Antibody Design Against a TrmB Domain Protein

The target is the transcription regulator TrmB N-terminal domain-containing protein from Halobacteria: MELTHDTAHPAGLPSELDSAQAKLVYFYLEASEGATATDLHQSLGLPKLAILSVLNSLASQGLVEQTDATYVATDSTRRNN

The starting antibody Fv, with heavy (H:) and light (L:) chains each numbered sequentially: VH: QVQLLESGAVLARPGTSVKISCKASGFKYINLRIHWVKQRPGQGLEWIGGNVGHKGETMYDPKFQGRVTITADTSTSTVFMELSSLRSEDTAVYYCARRLLDNFDYWGQGTLVTVSS VL: DIQMTQSPSSLSASVGDRVTITCKASQDIDLTLSWYQQKPEKAPKSLIYYASLLQDGVPSRFSGSGSGTDYTLTISSLQPEDFATYYCLQALSSSATFGGGTKVEIK

Structure prediction before any mutation:
Amino acid sequence: MELTHDTAHPAGLPSELDSAQAKLVYFYLEASEGATATDLHQSLGLPKLAILSVLNSLASQGLVEQTDATYVATDSTRRNN
Amino acid sequence: QVQLLESGAVLARPGTSVKISCKASGFKYINLRIHWVKQRPGQGLEWIGGNVGHKGETMYDPKFQGRVTITADTSTSTVFMELSSLRSEDTAVYYCARRLLDNFDYWGQGTLVTVSS
Amino acid sequence: DIQMTQSPSSLSASVGDRVTITCKASQDIDLTLSWYQQKPEKAPKSLIYYASLLQDGVPSRFSGSGSGTDYTLTISSLQPEDFATYYCLQALSSSATFGGGTKVEIK
């Protein structure tokens, strides 16, 4: 059962990610254990509005959540319902 | 797709409590962040409170602290708001809304609560 | 607590007019401002999030701008279906605060 839910993607990168920007933002959040939009802008060199748009898309897919001004990648066990 | 369905209108007496519900469909549970918004007749929108993430913590506007309780039943994807010690100024429509980061992107149809002697 | 001052509280306009509504926050909210449209007896509808990002299905005549404490909703050419009440919302943290609303009426 787990194979049908976890297949076809590199370790640590959710199967839902399509764009290079989404992958970059998600990876950074996972590695840093959270970041603000300003942190992401400064570290990745992407415009802040592009960062916020990507974060919204990731959140709508259940991949990111917000604690105050900090965005964090969600626990992989919650993504594999 | 995503839908929020609220419970029916309530007529209540002053000093009693009301508990209304908001059933979500089309969401994963881990993204279920439901906030509640009050609107008195002819008045603006007023944030009441909401649950914070998946951990069950809640936050309330100080105006409602002590009188409002927001809870969730994960098995039915339903969020509840209970308002106690009802007063006439609690007569309002109560909306539930899904909060996605900074945006309330899906709204319930509203529940009218009427408080009258 | 973050206070939101929305202005004007009401305005009258004709179809085709350019309409501008403003919200001012008591502190920097770093683009965490959204705009909602509400028609009588209906739930609010999301229009704009992160100050300037248009929600899916919202006509391009709606636009948002601003940063820091000062934010603006613009309707470039008012249509009959746009007569409604508009609200801003700040959501910098886990709490939130609505502006007082702007009723847009037929002139």

Every structure and binding outcome here comes from prediction rather than experiment.

What happens when H:L100Y, L:Y50M and L:S52T enter the starting sequence? They are predicted to diminish binding sharply. Originally, H:Leu100 rests against target Ala59 and Ser60, L:Tyr50 meets Leu52 and hydrogen-bonds to Tyr71, and L:Ser52 grazes Leu49. The variant cannot be placed reliably, so the cause stays open.

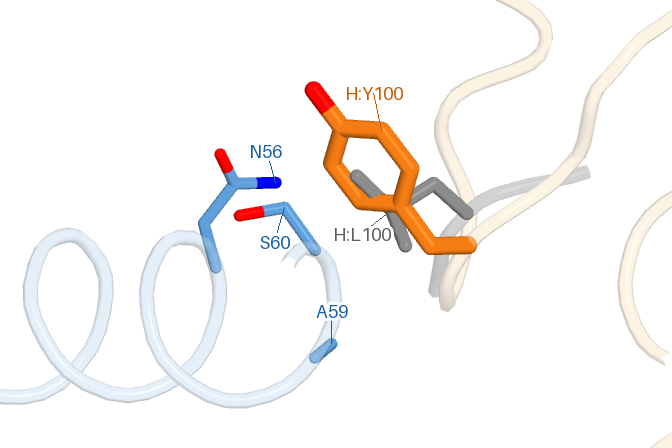
H:L100Y near target Asn56, Ala59 and Ser60, with the old side chain gray, the new one orange and target residues blue. Dashes in these pictures mark polar contacts in a single prediction; a bond that most other predictions lack is treated as absent in the text.

How do H:K28Y, L:Y50W and L:S52D fare? Predicted binding diminishes. H:Tyr28 gains packing against target Ser60, and L:Asp52 forms a salt bridge with Lys48. The larger L:Trp50, however, trades Leu52 and Tyr71 for Ala37, Thr38, His41, Lys48 and Ile51. These new contacts apparently fail to make up for the old ones.

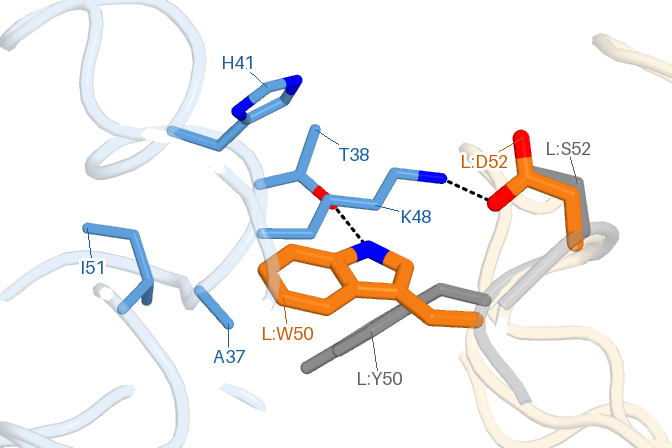
L:Y50W and L:S52D with target Thr38, His41 and Lys48, the old binder overlaid on the new pose.

What about H:I30V, H:L101Y and L:L31V? This variant is predicted to diminish binding greatly and yields no dependable structure. In the parent sequence, H:Leu101 sits against target Leu55, Ala59 and Tyr71, L:Leu31 meets Lys48 and Leu52, and H:Ile30 has no lasting contact. Tyrosine may be too bulky for the largely nonpolar site around H:Leu101.

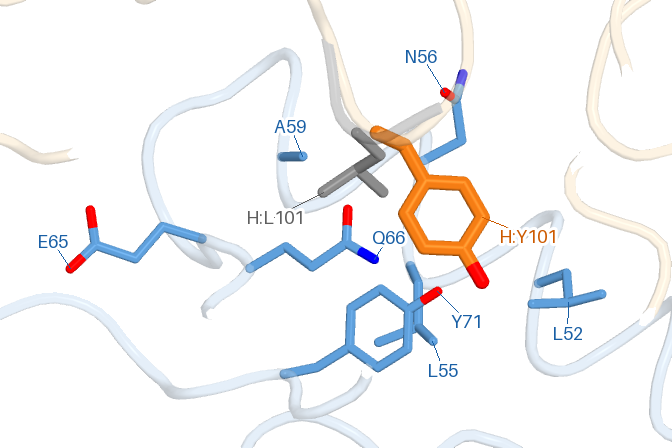
H:L101Y on the earlier pose, among target Leu55, Asn56, Ala59 and Tyr71.

What do L:L92D and L:S94Y do? They are predicted to boost binding, and both join the parent sequence. L:Asp92 gives up leucine's faint contacts with target Gln66, Asp68 and Ala69, while L:Tyr94 only brushes Asp68, as serine does. The benefit may be indirect: hydrogen bonds appear from H:Asn103 to Asn56 and from L:Ser93 to the Asp68 backbone, although L:Leu31 loosens against Leu52.

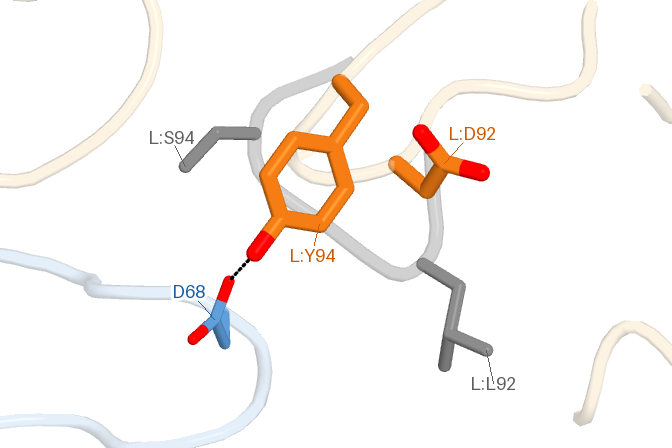
L:S94Y and L:L92D with target Asp68.

How does the new parent sequence respond to H:L100M, L:L31R and L:Y94W? Modelled binding diminishes steeply. The changes replace the leucine against target Ala59 and Ser60, a leucine skimming Leu49 and Leu52, and the tyrosine near Asp68. Charged arginine may suit those target leucines poorly, but no trustworthy structure is available to check.

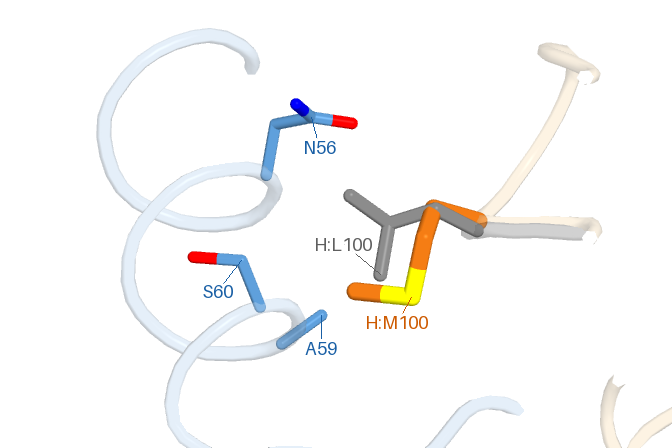
H:L100M on the earlier pose, beside target Asn56, Ala59 and Ser60.

What follows from H:H54F, L:L31I and L:Y49E? The combination is predicted to diminish binding. H:His54 hydrogen-bonds to target Glu65 and Arg78, whereas phenylalanine, with no polar ring atoms, holds no stable contact. L:Glu49 swaps packing against Asn56 for a hydrogen bond, and L:Ile31 stays peripheral. The bonds from H:Asn103 to Asn56 and L:Tyr50 to Tyr71 also vanish, so several losses may contribute.

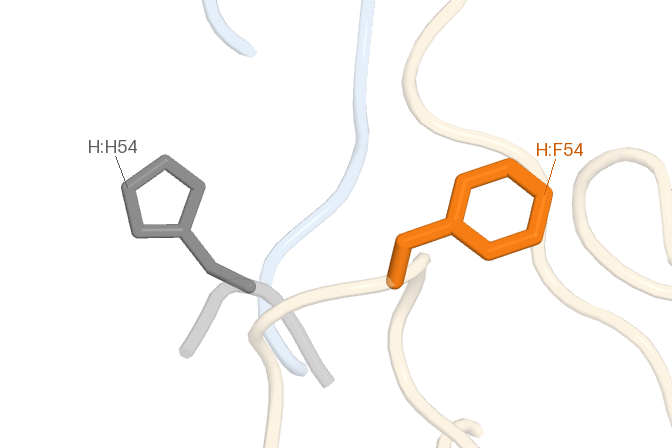
H:H54F, the old binder overlaid on the new pose, with no target residue near enough to draw.

Where do H:R33H, H:L100Y and L:S52K lead? They are predicted to diminish binding severely, leaving the complex uncertain. H:Arg33 and L:Ser52 only graze target Gln66 and Leu49, respectively, while H:Leu100 fits against Ala59 and Ser60. This second setback involving H:L100Y hints that a ring crowds the target helix, though neither variant isolates it.

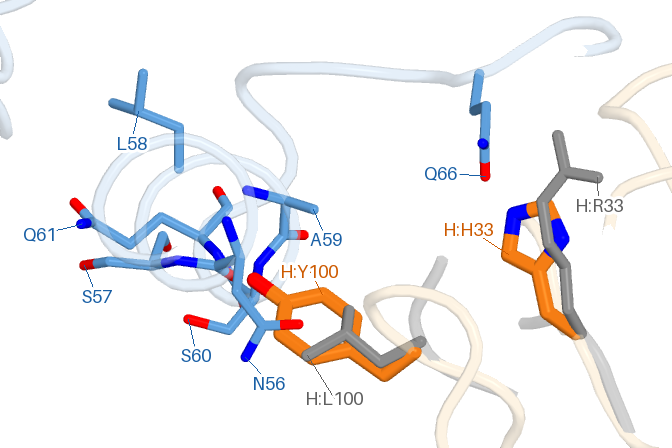
H:L100Y and H:R33H on the earlier pose, with target Asn56 through Gln61 and Gln66.

What if L:D30W is paired with L:Y50W? Expected binding is much diminished, and no reliable arrangement emerges. Tryptophan cannot supply the charge that pairs L:Asp30 with target Lys48, and it adds bulk where L:Tyr50 meets Leu52 and Tyr71. Either change could be responsible.

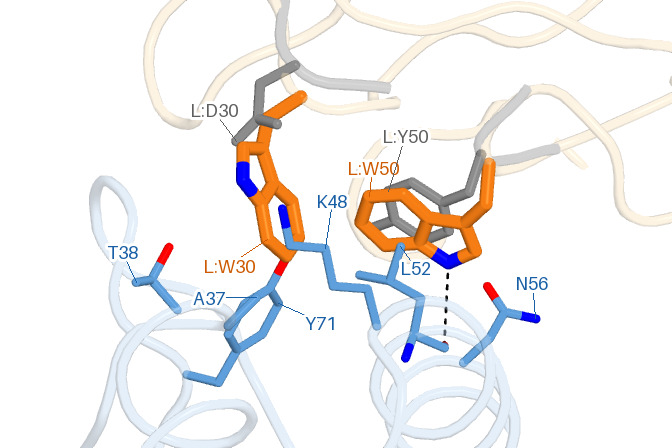
L:Y50W and L:D30W with target Lys48, Leu52 and Tyr71.

How do H:L100F and H:L101W compare with the two leucines? The pair is predicted to diminish binding greatly. In the parent sequence, H:Leu100 covers target Ala59 and Ser60, and H:Leu101 nestles among Leu55, Asn56, Ala59, Gln66 and Tyr71. The variant's placement is uncertain, but rigid rings plausibly overfill this space.

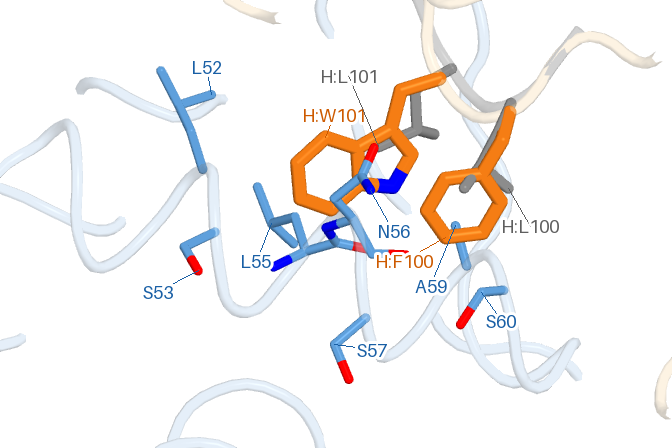
H:L101W and H:L100F on the earlier pose, with target Leu55, Asn56, Ala59 and Ser60.

What comes of H:Y29L with L:L53V? Binding diminishes markedly in the prediction. H:Leu29 loses tyrosine's hydrogen bonds to target Glu16 and the Gln61 backbone, along with its packing against Gln61 and Gly62. L:Leu53 lies against Leu49, Leu52 and Ser53, but valine scarcely reaches the first two. Both replacements may be too short. The antibody also shifts, shedding contacts with Asn56 and bringing L:Asp92 near the similarly charged Asp68.

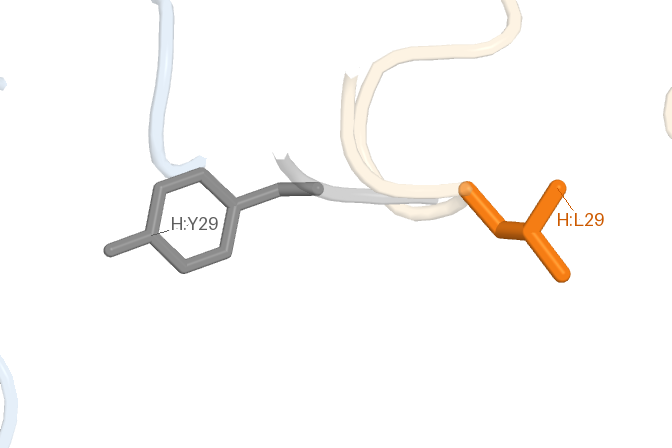
H:Y29L, the old binder overlaid on the new pose, with no target residue within drawing range.

What is the effect of H:D102W and H:N103Y? They are predicted to diminish binding strongly. H:Trp102 exchanges aspartate's hydrogen bond to target Gln66 for one to Tyr71, and leans on Gln66, Asp68 and Ala69. H:Tyr103 keeps the bond to Asn56 and adds packing. Yet H:Leu101 loses Asn56 and L:Tyr50 its bond to Tyr71, suggesting that the rings disturb their neighbors.

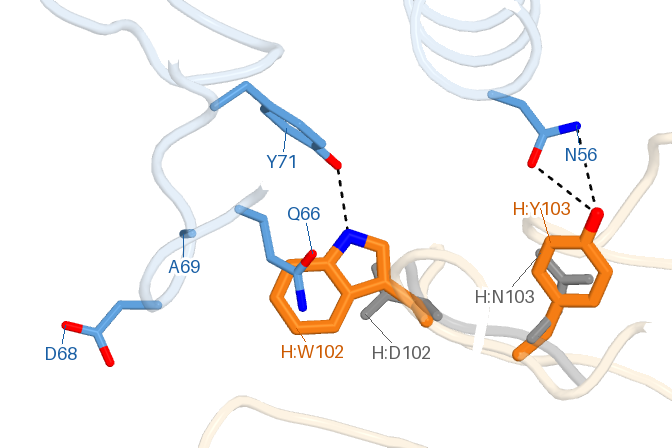
H:D102W and H:N103Y with target Asn56, Gln66, Asp68, Ala69 and Tyr71.

How about H:G53S, H:D102N and L:A91L? This variant is predicted to boost binding and becomes the parent sequence. H:Asn102 retains the hydrogen bond to target Gln66, the other two positions make no consistent contact before or after, and H:Asn103 loses its bond to Asn56. The contacts do not explain the gain, though removing a negative charge in the region of Asp68 might help.

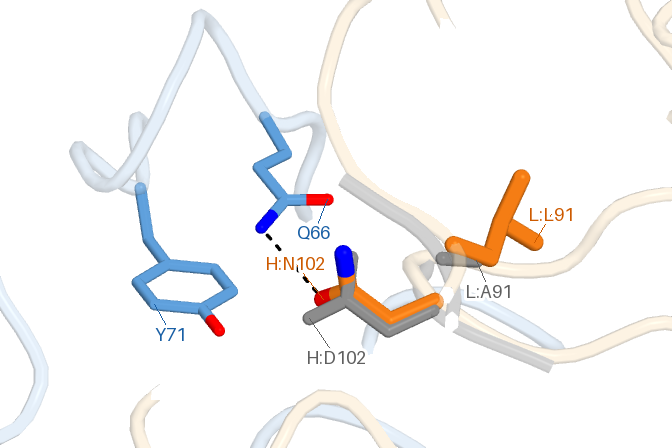
H:D102N and L:A91L with target Gln66 and Tyr71.

What do L:L31I, L:Y49H and L:Y50S bring to this parent sequence? Together they diminish predicted binding. L:Ile31 sits more firmly against target Leu52, and L:His49 preserves the packing against Asn56. L:Ser50 still touches Leu52 but loses the bond to Tyr71, and its small side chain probably fills that space less well than a ring.

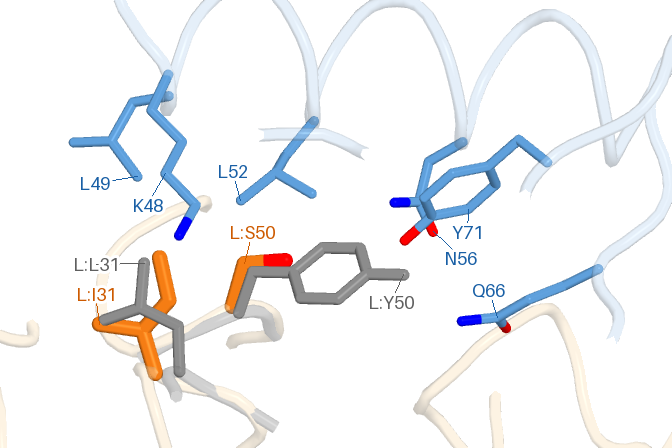
L:Y50S and L:L31I with target Lys48, Leu49, Leu52 and Tyr71.

What happens with H:L100I and L:Y50F? Predicted binding is essentially unchanged, and the parent sequence stays. H:Ile100 keeps target Ala59 but not Ser60, and H:Tyr29 slips off Gly62. L:Phe50 holds Leu52 without bonding to Tyr71, which suggests that the ring matters more here than the hydroxyl.

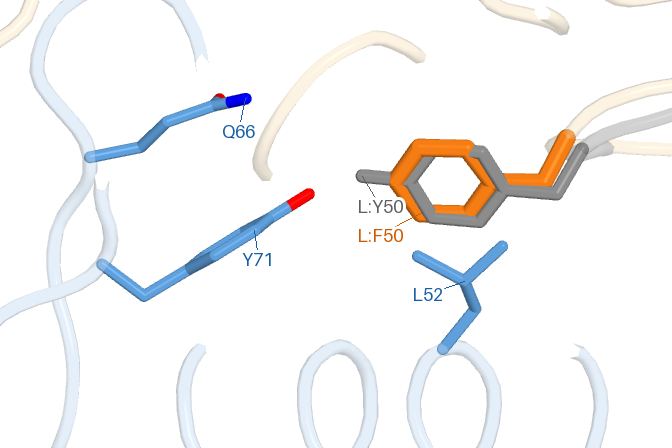
L:Y50F with target Leu52, Gln66 and Tyr71.

How does H:L101T with L:Y49L turn out? It is predicted to diminish binding. H:Thr101 touches and hydrogen-bonds to target Asn56 but gives up Leu55, Ala59, Gln66 and Tyr71. L:Leu49 still meets Asn56, while L:Leu53 loses Leu52. A polar bond seems a poor exchange for leucine's broad packing.

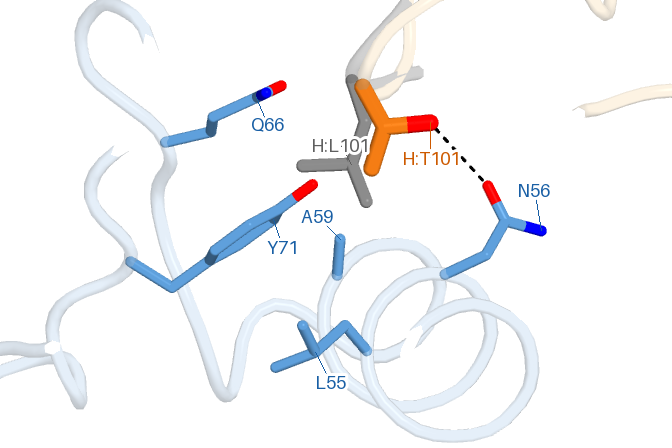
H:L101T with target Leu55, Asn56, Ala59, Gln66 and Tyr71.

What results from H:L100S and L:Y50S? Computed binding diminishes. H:Ser100 hydrogen-bonds to target Asn56 and the helix backbone but leaves Ala59, and L:Ser50 keeps Leu52 without bonding to Tyr71. The antibody shifts, gaining hydrogen bonds through H:Phe27 and H:Asn31 while H:Tyr29 loses Gly62 and H:Leu101 loses Gln66. Again, added polar bonds appear not to replace packing.

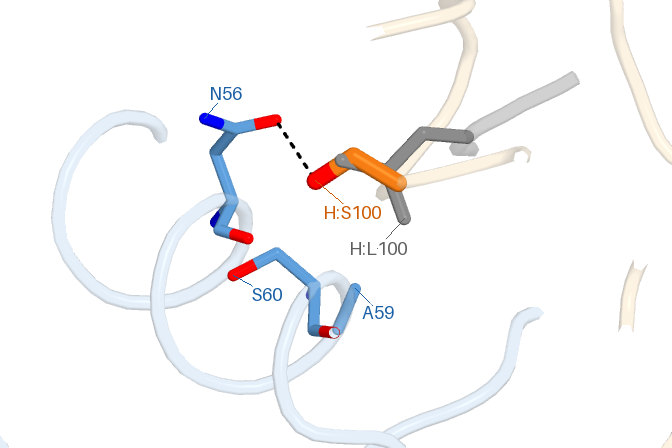
H:L100S with target Asn56, Ala59 and Ser60.

The best design carries H:G53S, H:D102N, L:A91L, L:L92D and L:S94Y, which together are predicted to boost binding greatly over the start, with a confidently modelled interface: VH: QVQLLESGAVLARPGTSVKISCKASGFKYINLRIHWVKQRPGQGLEWIGGNVSHKGETMYDPKFQGRVTITADTSTSTVFMELSSLRSEDTAVYYCARRLLNNFDYWGQGTLVTVSS VL: DIQMTQSPSSLSASVGDRVTITCKASQDIDLTLSWYQQKPEKAPKSLIYYASLLQDGVPSRFSGSGSGTDYTLTISSLQPEDFATYYCLQLDSYSATFGGGTKVEIK

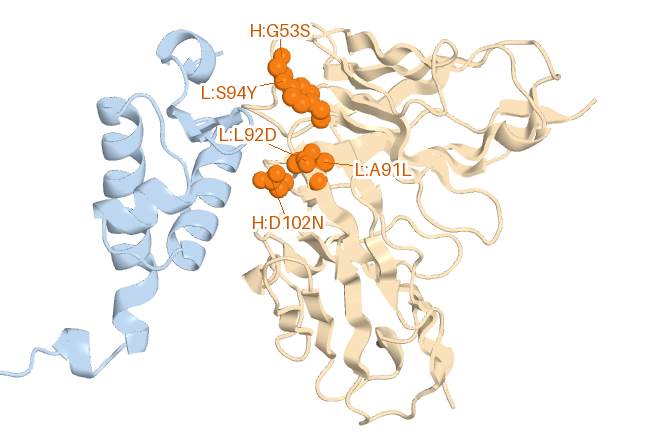
The whole final complex, target pale blue and antibody pale orange, with side chains that differ from the start as orange spheres.

Against this target, the predictions favor medium-sized nonpolar side chains along the helix: H:Leu101 against Leu55, Ala59 and nearby Tyr71, H:Leu100 or perhaps isoleucine against Ala59, and L:Leu53 against Leu49, Leu52 and Ser53. They also favor keeping the rings of H:Tyr29 at Gln61 and Gly62, L:Tyr49 at Asn56, and L:Tyr50 at Leu52, where phenylalanine seems tolerated. The preferred polar partners are compact: L:Asp30 for target Lys48, H:Asn102 for Gln66 and L:Ser93 for Asp68.

The predictions disfavor variants with aromatic bulk from H:100 through H:103, small polar residues at H:100, H:101 or L:50, tryptophan at L:30 or L:50, or shorter side chains at H:29 and L:53. Because every variant combines changes, each of these preferences remains an inference.